Mutating a minibinder against a halobacterial Tat signal protein

The target was a protein from Halobacteria, possibly a single domain, annotated as carrying a twin-arginine translocation (Tat) signal sequence.

Target sequence: MPSRRTVLTLLGTAGIGAIAGCSSLGQQAGYVQLKSIEVRYSEDNERHAKILLRVSLSEPAGEEKPQVDWLDEEWSDHFETLHEPVVSESLDEAIQREYDEVRYIIGVCSPSGSDEGCRNAETSRDDFNRVQVHDRVTASYGDSHISVQDVDGKWEFEKRSCVALC

The starting binder was a helical miniprotein of 80 residues: SMTPKQQIVKDALEILAMLKKGEREKAKKMAQEVYEELKKEDPKLAELFIDIMSAWALQKLGFDSPSEARAFVKELLGLQ

A model of the two together, with the target as the first chain:
Amino acid sequence: MPSRRTVLTLLGTAGIGAIAGCSSLGQQAGYVQLKSIEVRYSEDNERHAKILLRVSLSEPAGEEKPQVDWLDEEWSDHFETLHEPVVSESLDEAIQREYDEVRYIIGVCSPSGSDEGCRNAETSRDDFNRVQVHDRVTASYGDSHISVQDVDGKWEFEKRSCVALC
Amino acid sequence: SMTPKQQIVKDALEILAMLKKGEREKAKKMAQEVYEELKKEDPKLAELFIDIMSAWALQKLGFDSPSEARAFVKELLGLQ
């Protein structure tokens, strides 16, 4: 069995039209690299944004529970676990009462060939709750949206450590 | 009155304030006491305490990565 060091970094979206427009037939397998709950609000005629909770790949990927990159103090007591966030209907309603907009964001990487593609985009609360970081999913892509078609267990990340005598 | 999660948040902020002031021995003692009491009550709450401490250690104490912040918290608590 070959072994090699794999360091997965958040590659960000390609941005400009890199993801082809998707139909239900344009599904791709990948792994969830990120979950983020982001809000926007206006105060004194200025727009503001902040992150309530953001989780991403463990380091090394898949060997520990997901990393918590950011946790807002105001909302910190609203989660049963931080590493695998779930937003109930009542929590969603509470967030929406306080802010102008909430966005549930997932990032999915579809590794194939020599170039890996990752895309972060908004999804529904239901789809956000269906997946966790490190999950293998089948997803479809719109212009600014990711839809989760299936959740297929955990992605098998390549182990980073090399057994002695590689 | 406070819920258990609200108490965890309050305790975590207090411990982190002590760490930021350089009062490491006080912070360690309080953190270990909180952790041991939570573990007896509900292991899930004890894990939540570690997770909150780790997230805010990263945000407030200037670690380079989430894994380093978590390692610091585990060391503070006397965990492997």

The site ran from target K65 to H83, taking in a strand (Q67 to L71), helical residues E73 and S76, and a loop containing D77, E80 and L82. The binder met it mainly with helices 1 and 3. All structures and binding effects here were computed, not observed. Each design was built on the best so far, called the baseline, and compared with it.

Predicted binding after V to L at position 9 fell sharply. In helix 1, leucine touched target S76 and D77 as valine had, but the binder shifted, and its K5 lost a salt bridge to target E80. The longer side chain may have been hard to accommodate.

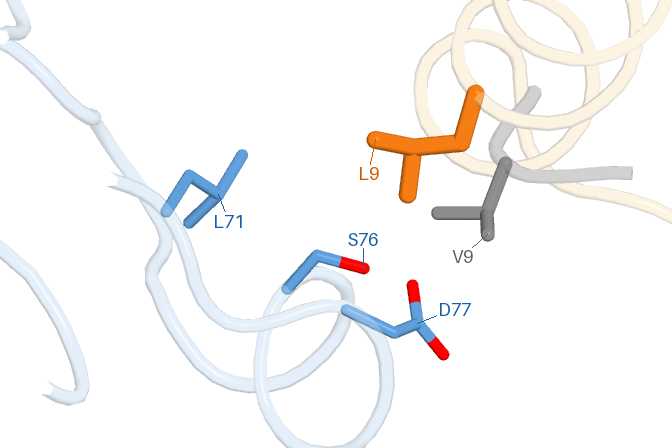
V to L at position 9 near target L71, S76 and D77, with the old side chain gray, the new one orange and target residues blue. Throughout, dashed lines are the polar contacts of just the one model drawn; the text follows the consensus of the predictions, so the two can differ.

Next came Q to L at position 59 with R to M at position 70, and predicted affinity worsened greatly. In helix 3, leucine still lay against target W70 but could not make glutamine's hydrogen bond to the L71 backbone. In helix 4, methionine removed a positive charge near target K65 and made no lasting contact. The missing bond was a plausible cause, though neither mutation was tried alone.

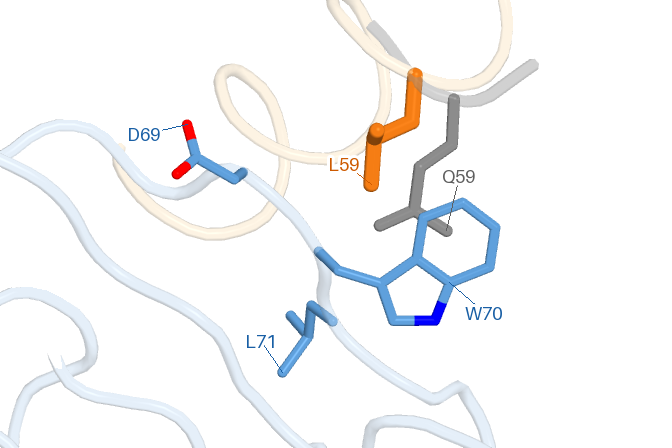
Q to L at position 59, with target D69, W70 and L71.

With L to G at position 13, the binder was expected to be a much looser partner. Leucine had only grazed target E73; glycine lost that touch, and binder A55 left target L71. Glycine favors helices poorly, so helix 1 may have lost support.

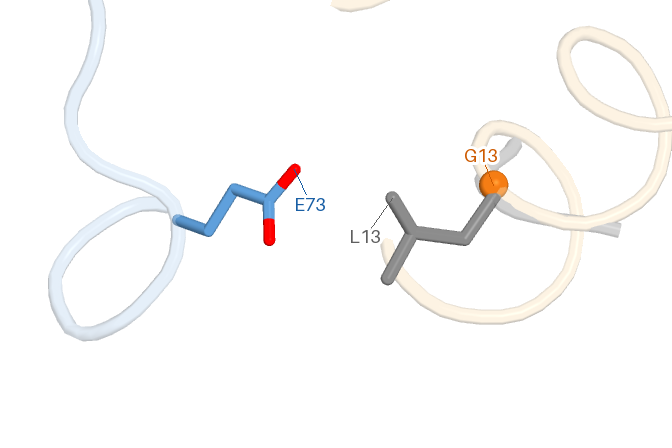
L to G at position 13, with target E73.

In the model, the design with P to D at position 66 bound far less favorably than the baseline. Aspartate in helix 4 rested on target Q67 just as proline had. The contacts offered no clear explanation.

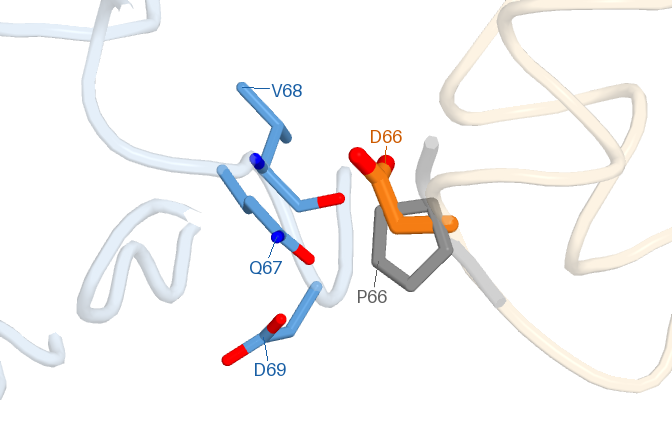
P to D at position 66, with target Q67, V68 and D69.

Computed binding after L to D at position 13 and P to V at position 66 was greatly reduced. Binder D13 put a negative charge beside target E73, while V66 kept target Q67 and reached D69. Binder D51 also lost its hydrogen bond to target H83. Charge repulsion could have contributed, but the two effects were not separable.

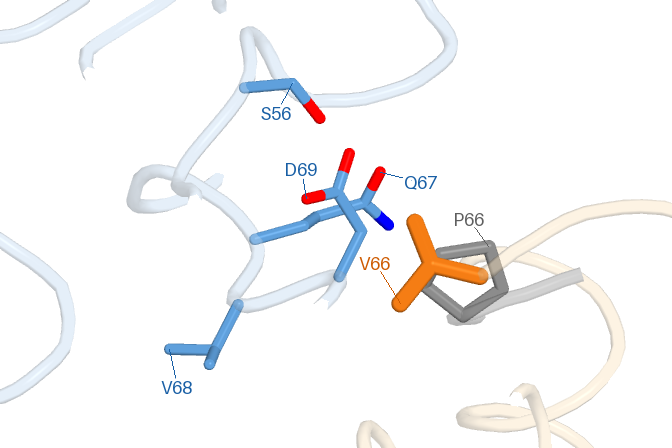
P to V at position 66, with target S56, Q67, V68 and D69.

The next design had P to M at position 66, and predicted affinity dropped steeply. Methionine added target V68 to the Q67 contact, while binder A55 came away from target L71. With aspartate also unfavorable, proline's rigid backbone may have mattered more here than reach.

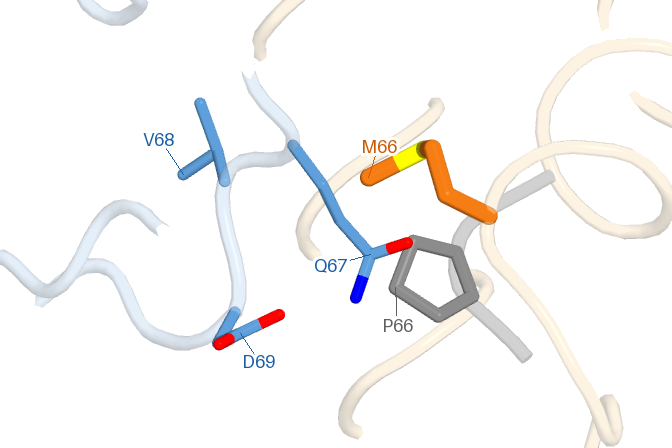
P to M at position 66, with target Q67, V68 and D69.

Given W to N at position 56 and P to M at position 66, the binder was modelled as a far looser partner. It could not be placed reliably, so its contacts were unknown. In helix 3, tryptophan had covered target L71, E73 and S76. Since M66 alone still gave a definite pose, the small, polar asparagine probably did additional harm.

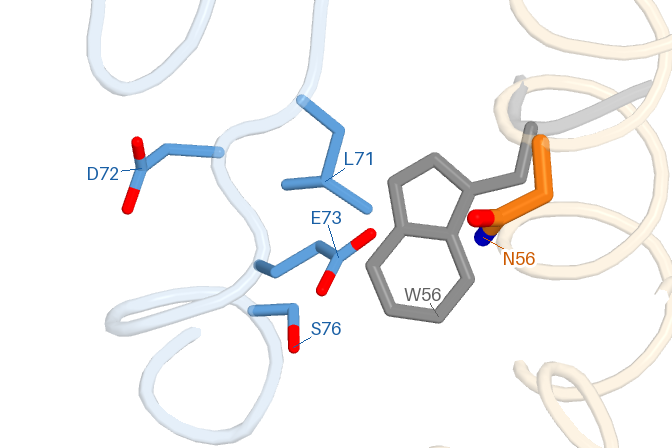
W to N at position 56, overlaid on the baseline pose, with target L71, D72, E73 and S76.

The design with D to N at position 51 and P to Q at position 66 was computed to bind much less favorably. Again the pose was uncertain. In helix 3, aspartate had formed a salt bridge with target K65, hydrogen-bonded to H83 and touched L82. Neutral asparagine cannot make that bridge, but replacing proline might equally have been responsible.

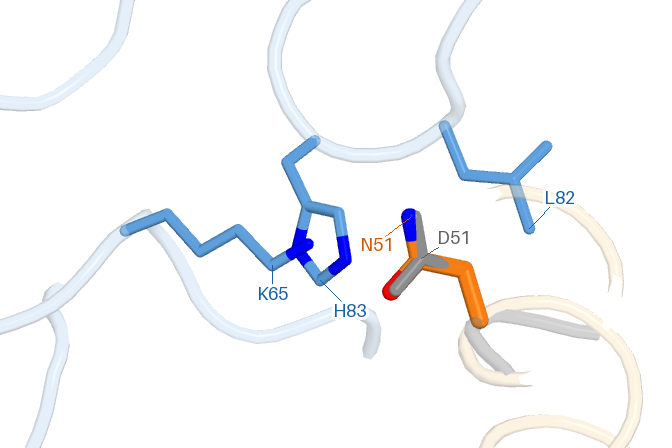
D to N at position 51, overlaid on the baseline pose, with target K65, L82 and H83.

Predicted binding after Q to F at position 59 was much weaker. Like leucine earlier, phenylalanine kept contact with target W70 but gave up the hydrogen bond to the L71 backbone. This time the mutation stood alone, strengthening the inference that the strand needed a polar partner here.

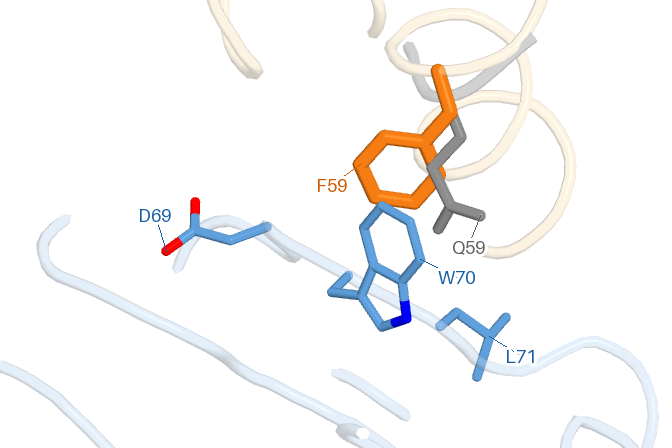
Q to F at position 59, with target D69, W70 and L71.

Then came Q to F at position 6, and expected affinity worsened. In helix 1, glutamine had rested against target D77, which the ring scarcely reached. Binder E47 and D51 also lost their salt bridges to target K65, suggesting a disturbance across the site.

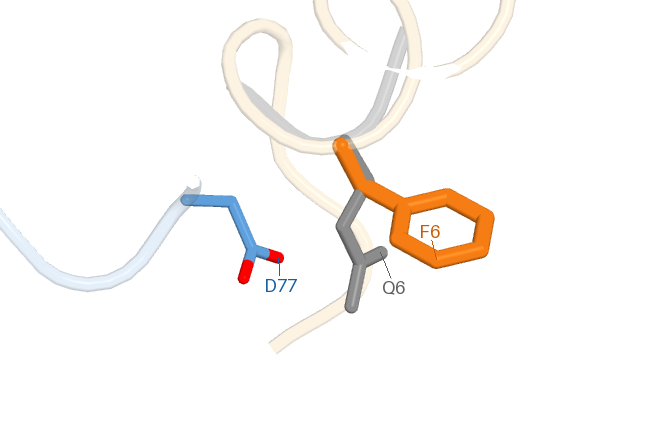
Q to F at position 6, with target D77.

With W to F at position 56, the binder was predicted to be a tighter partner, and this design became the baseline. Phenylalanine retained the packing on target L71, E73 and S76 without tryptophan's hydrogen bond to the L71 backbone. That bond was evidently dispensable. Perhaps the smaller ring fitted better while supplying the nonpolar surface that asparagine lacked.

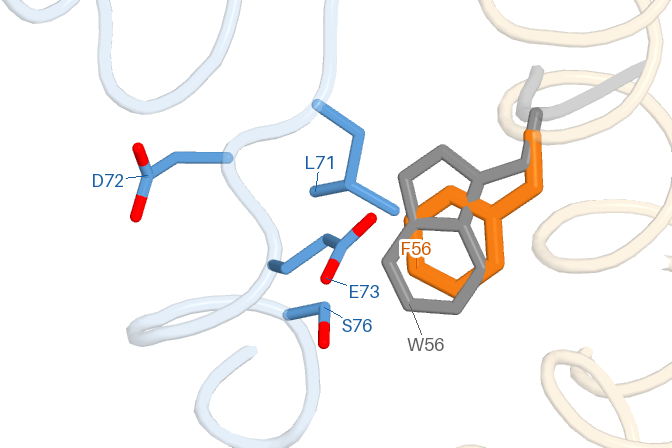
W to F at position 56, with target L71, D72, E73 and S76.

In the model, the design with V to Y at position 9 bound far less favorably than the new baseline. Valine had sat against target S76 and D77, whereas tyrosine left no trustworthy pose. Together with leucine, this suggested little room for a larger residue.

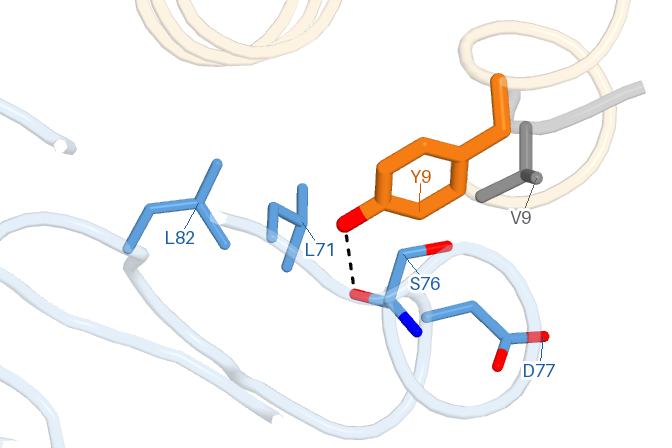
V to Y at position 9, with target L71, S76, D77 and L82.

Computed binding after K to R at position 5 and L to F at position 58 improved, and both mutations joined F56 in the baseline. In helix 1, arginine traded lysine's salt bridge with target E80 for packing against it, stayed on D77 and hydrogen-bonded to the D77 backbone. In helix 3, phenylalanine only brushed target D69, where leucine had packed. Arginine's long, hydrogen-bonding side chain suited the acidic loop, but neither mutation could be credited alone.

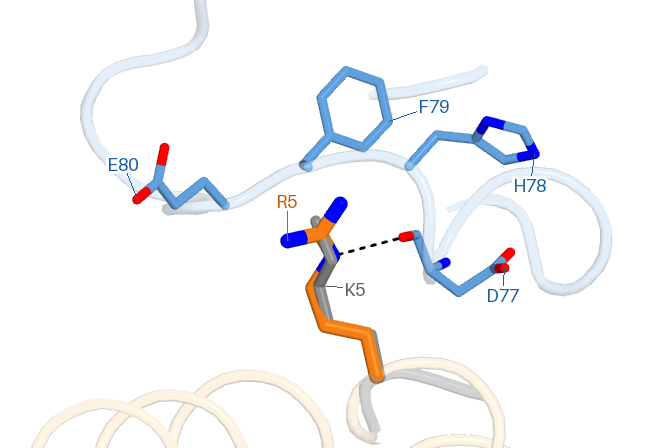
K to R at position 5, with target D77, H78, F79 and E80.

The next design had L to S at position 48, and predicted affinity declined. In helix 3, leucine had packed against target L82, while serine made only glancing contact with L82 and E80. Binder R5 also moved its backbone hydrogen bond from target D77 to E80. Losing the hydrophobic pairing probably loosened the fit on this loop.

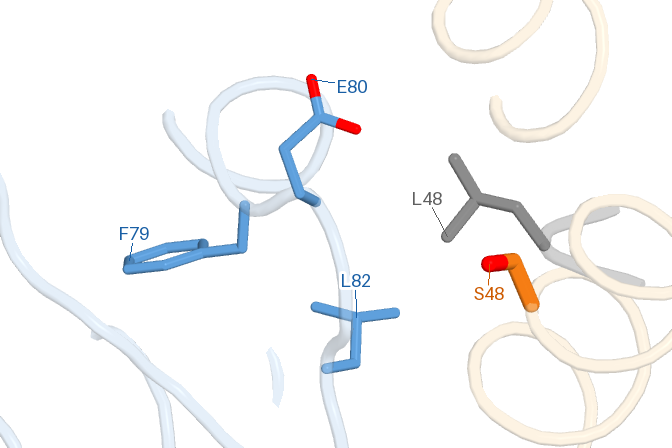
L to S at position 48, with target F79, E80 and L82.

With Q to R at position 6, the binder was expected to be a much looser partner. Arginine kept glutamine's contact with target D77 and added a salt bridge. However, binder R5 switched from the target's D77 backbone to those of F79 and E80, and binder V9 lost D77. The new charge pair may have cost more in neighboring contacts than it gained.

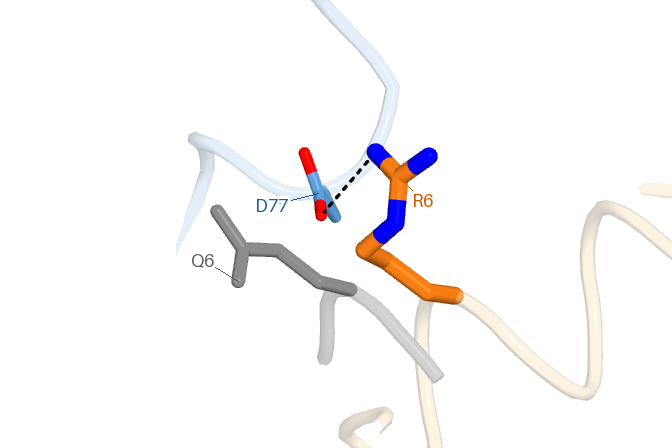
Q to R at position 6, with target D77.

The best design overall carried K to R at position 5, W to F at position 56 and L to F at position 58. It had a confidently modelled interface and was predicted to bind better than the start.

Final sequence: SMTPRQQIVKDALEILAMLKKGEREKAKKMAQEVYEELKKEDPKLAELFIDIMSAFAFQKLGFDSPSEARAFVKELLGLQ

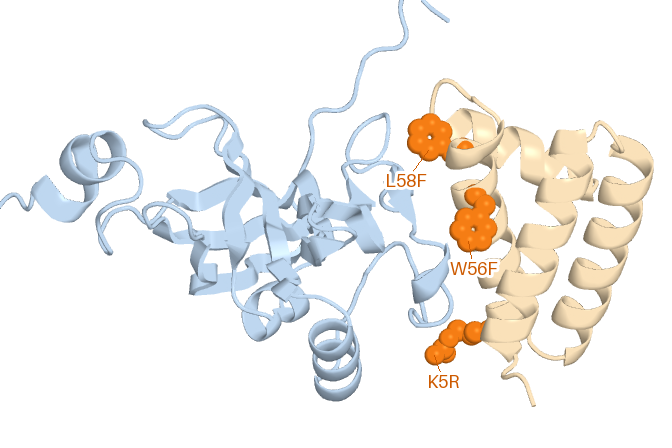
The final complex, with the target pale blue, the binder pale orange and side chains differing from the start as orange spheres.

For this target, the predictions favored nonpolar packing from helix 3, with phenylalanine at binder position 56 over target L71, E73 and S76, and leucine at 48 against target L82. Alongside it, they favored glutamine at 59 bonding to the target's L71 backbone. Binder D51 paired with target K65 and H83, and binder K60 with target E73, though neither was tested alone. Near target D77, the preferred binder residues were a compact valine at 9, glutamine at 6 and arginine at 5, the last supported only together with F58. Leucine at 13 and proline at 66 were best retained.

The predictions argued against extra bulk at binder positions 6 and 9, hydrophobic replacements at 59, glycine at 13, and small polar residues at 48 or 56. Even a new salt bridge to this acidic site was no guarantee of better predicted binding when the surrounding contacts moved.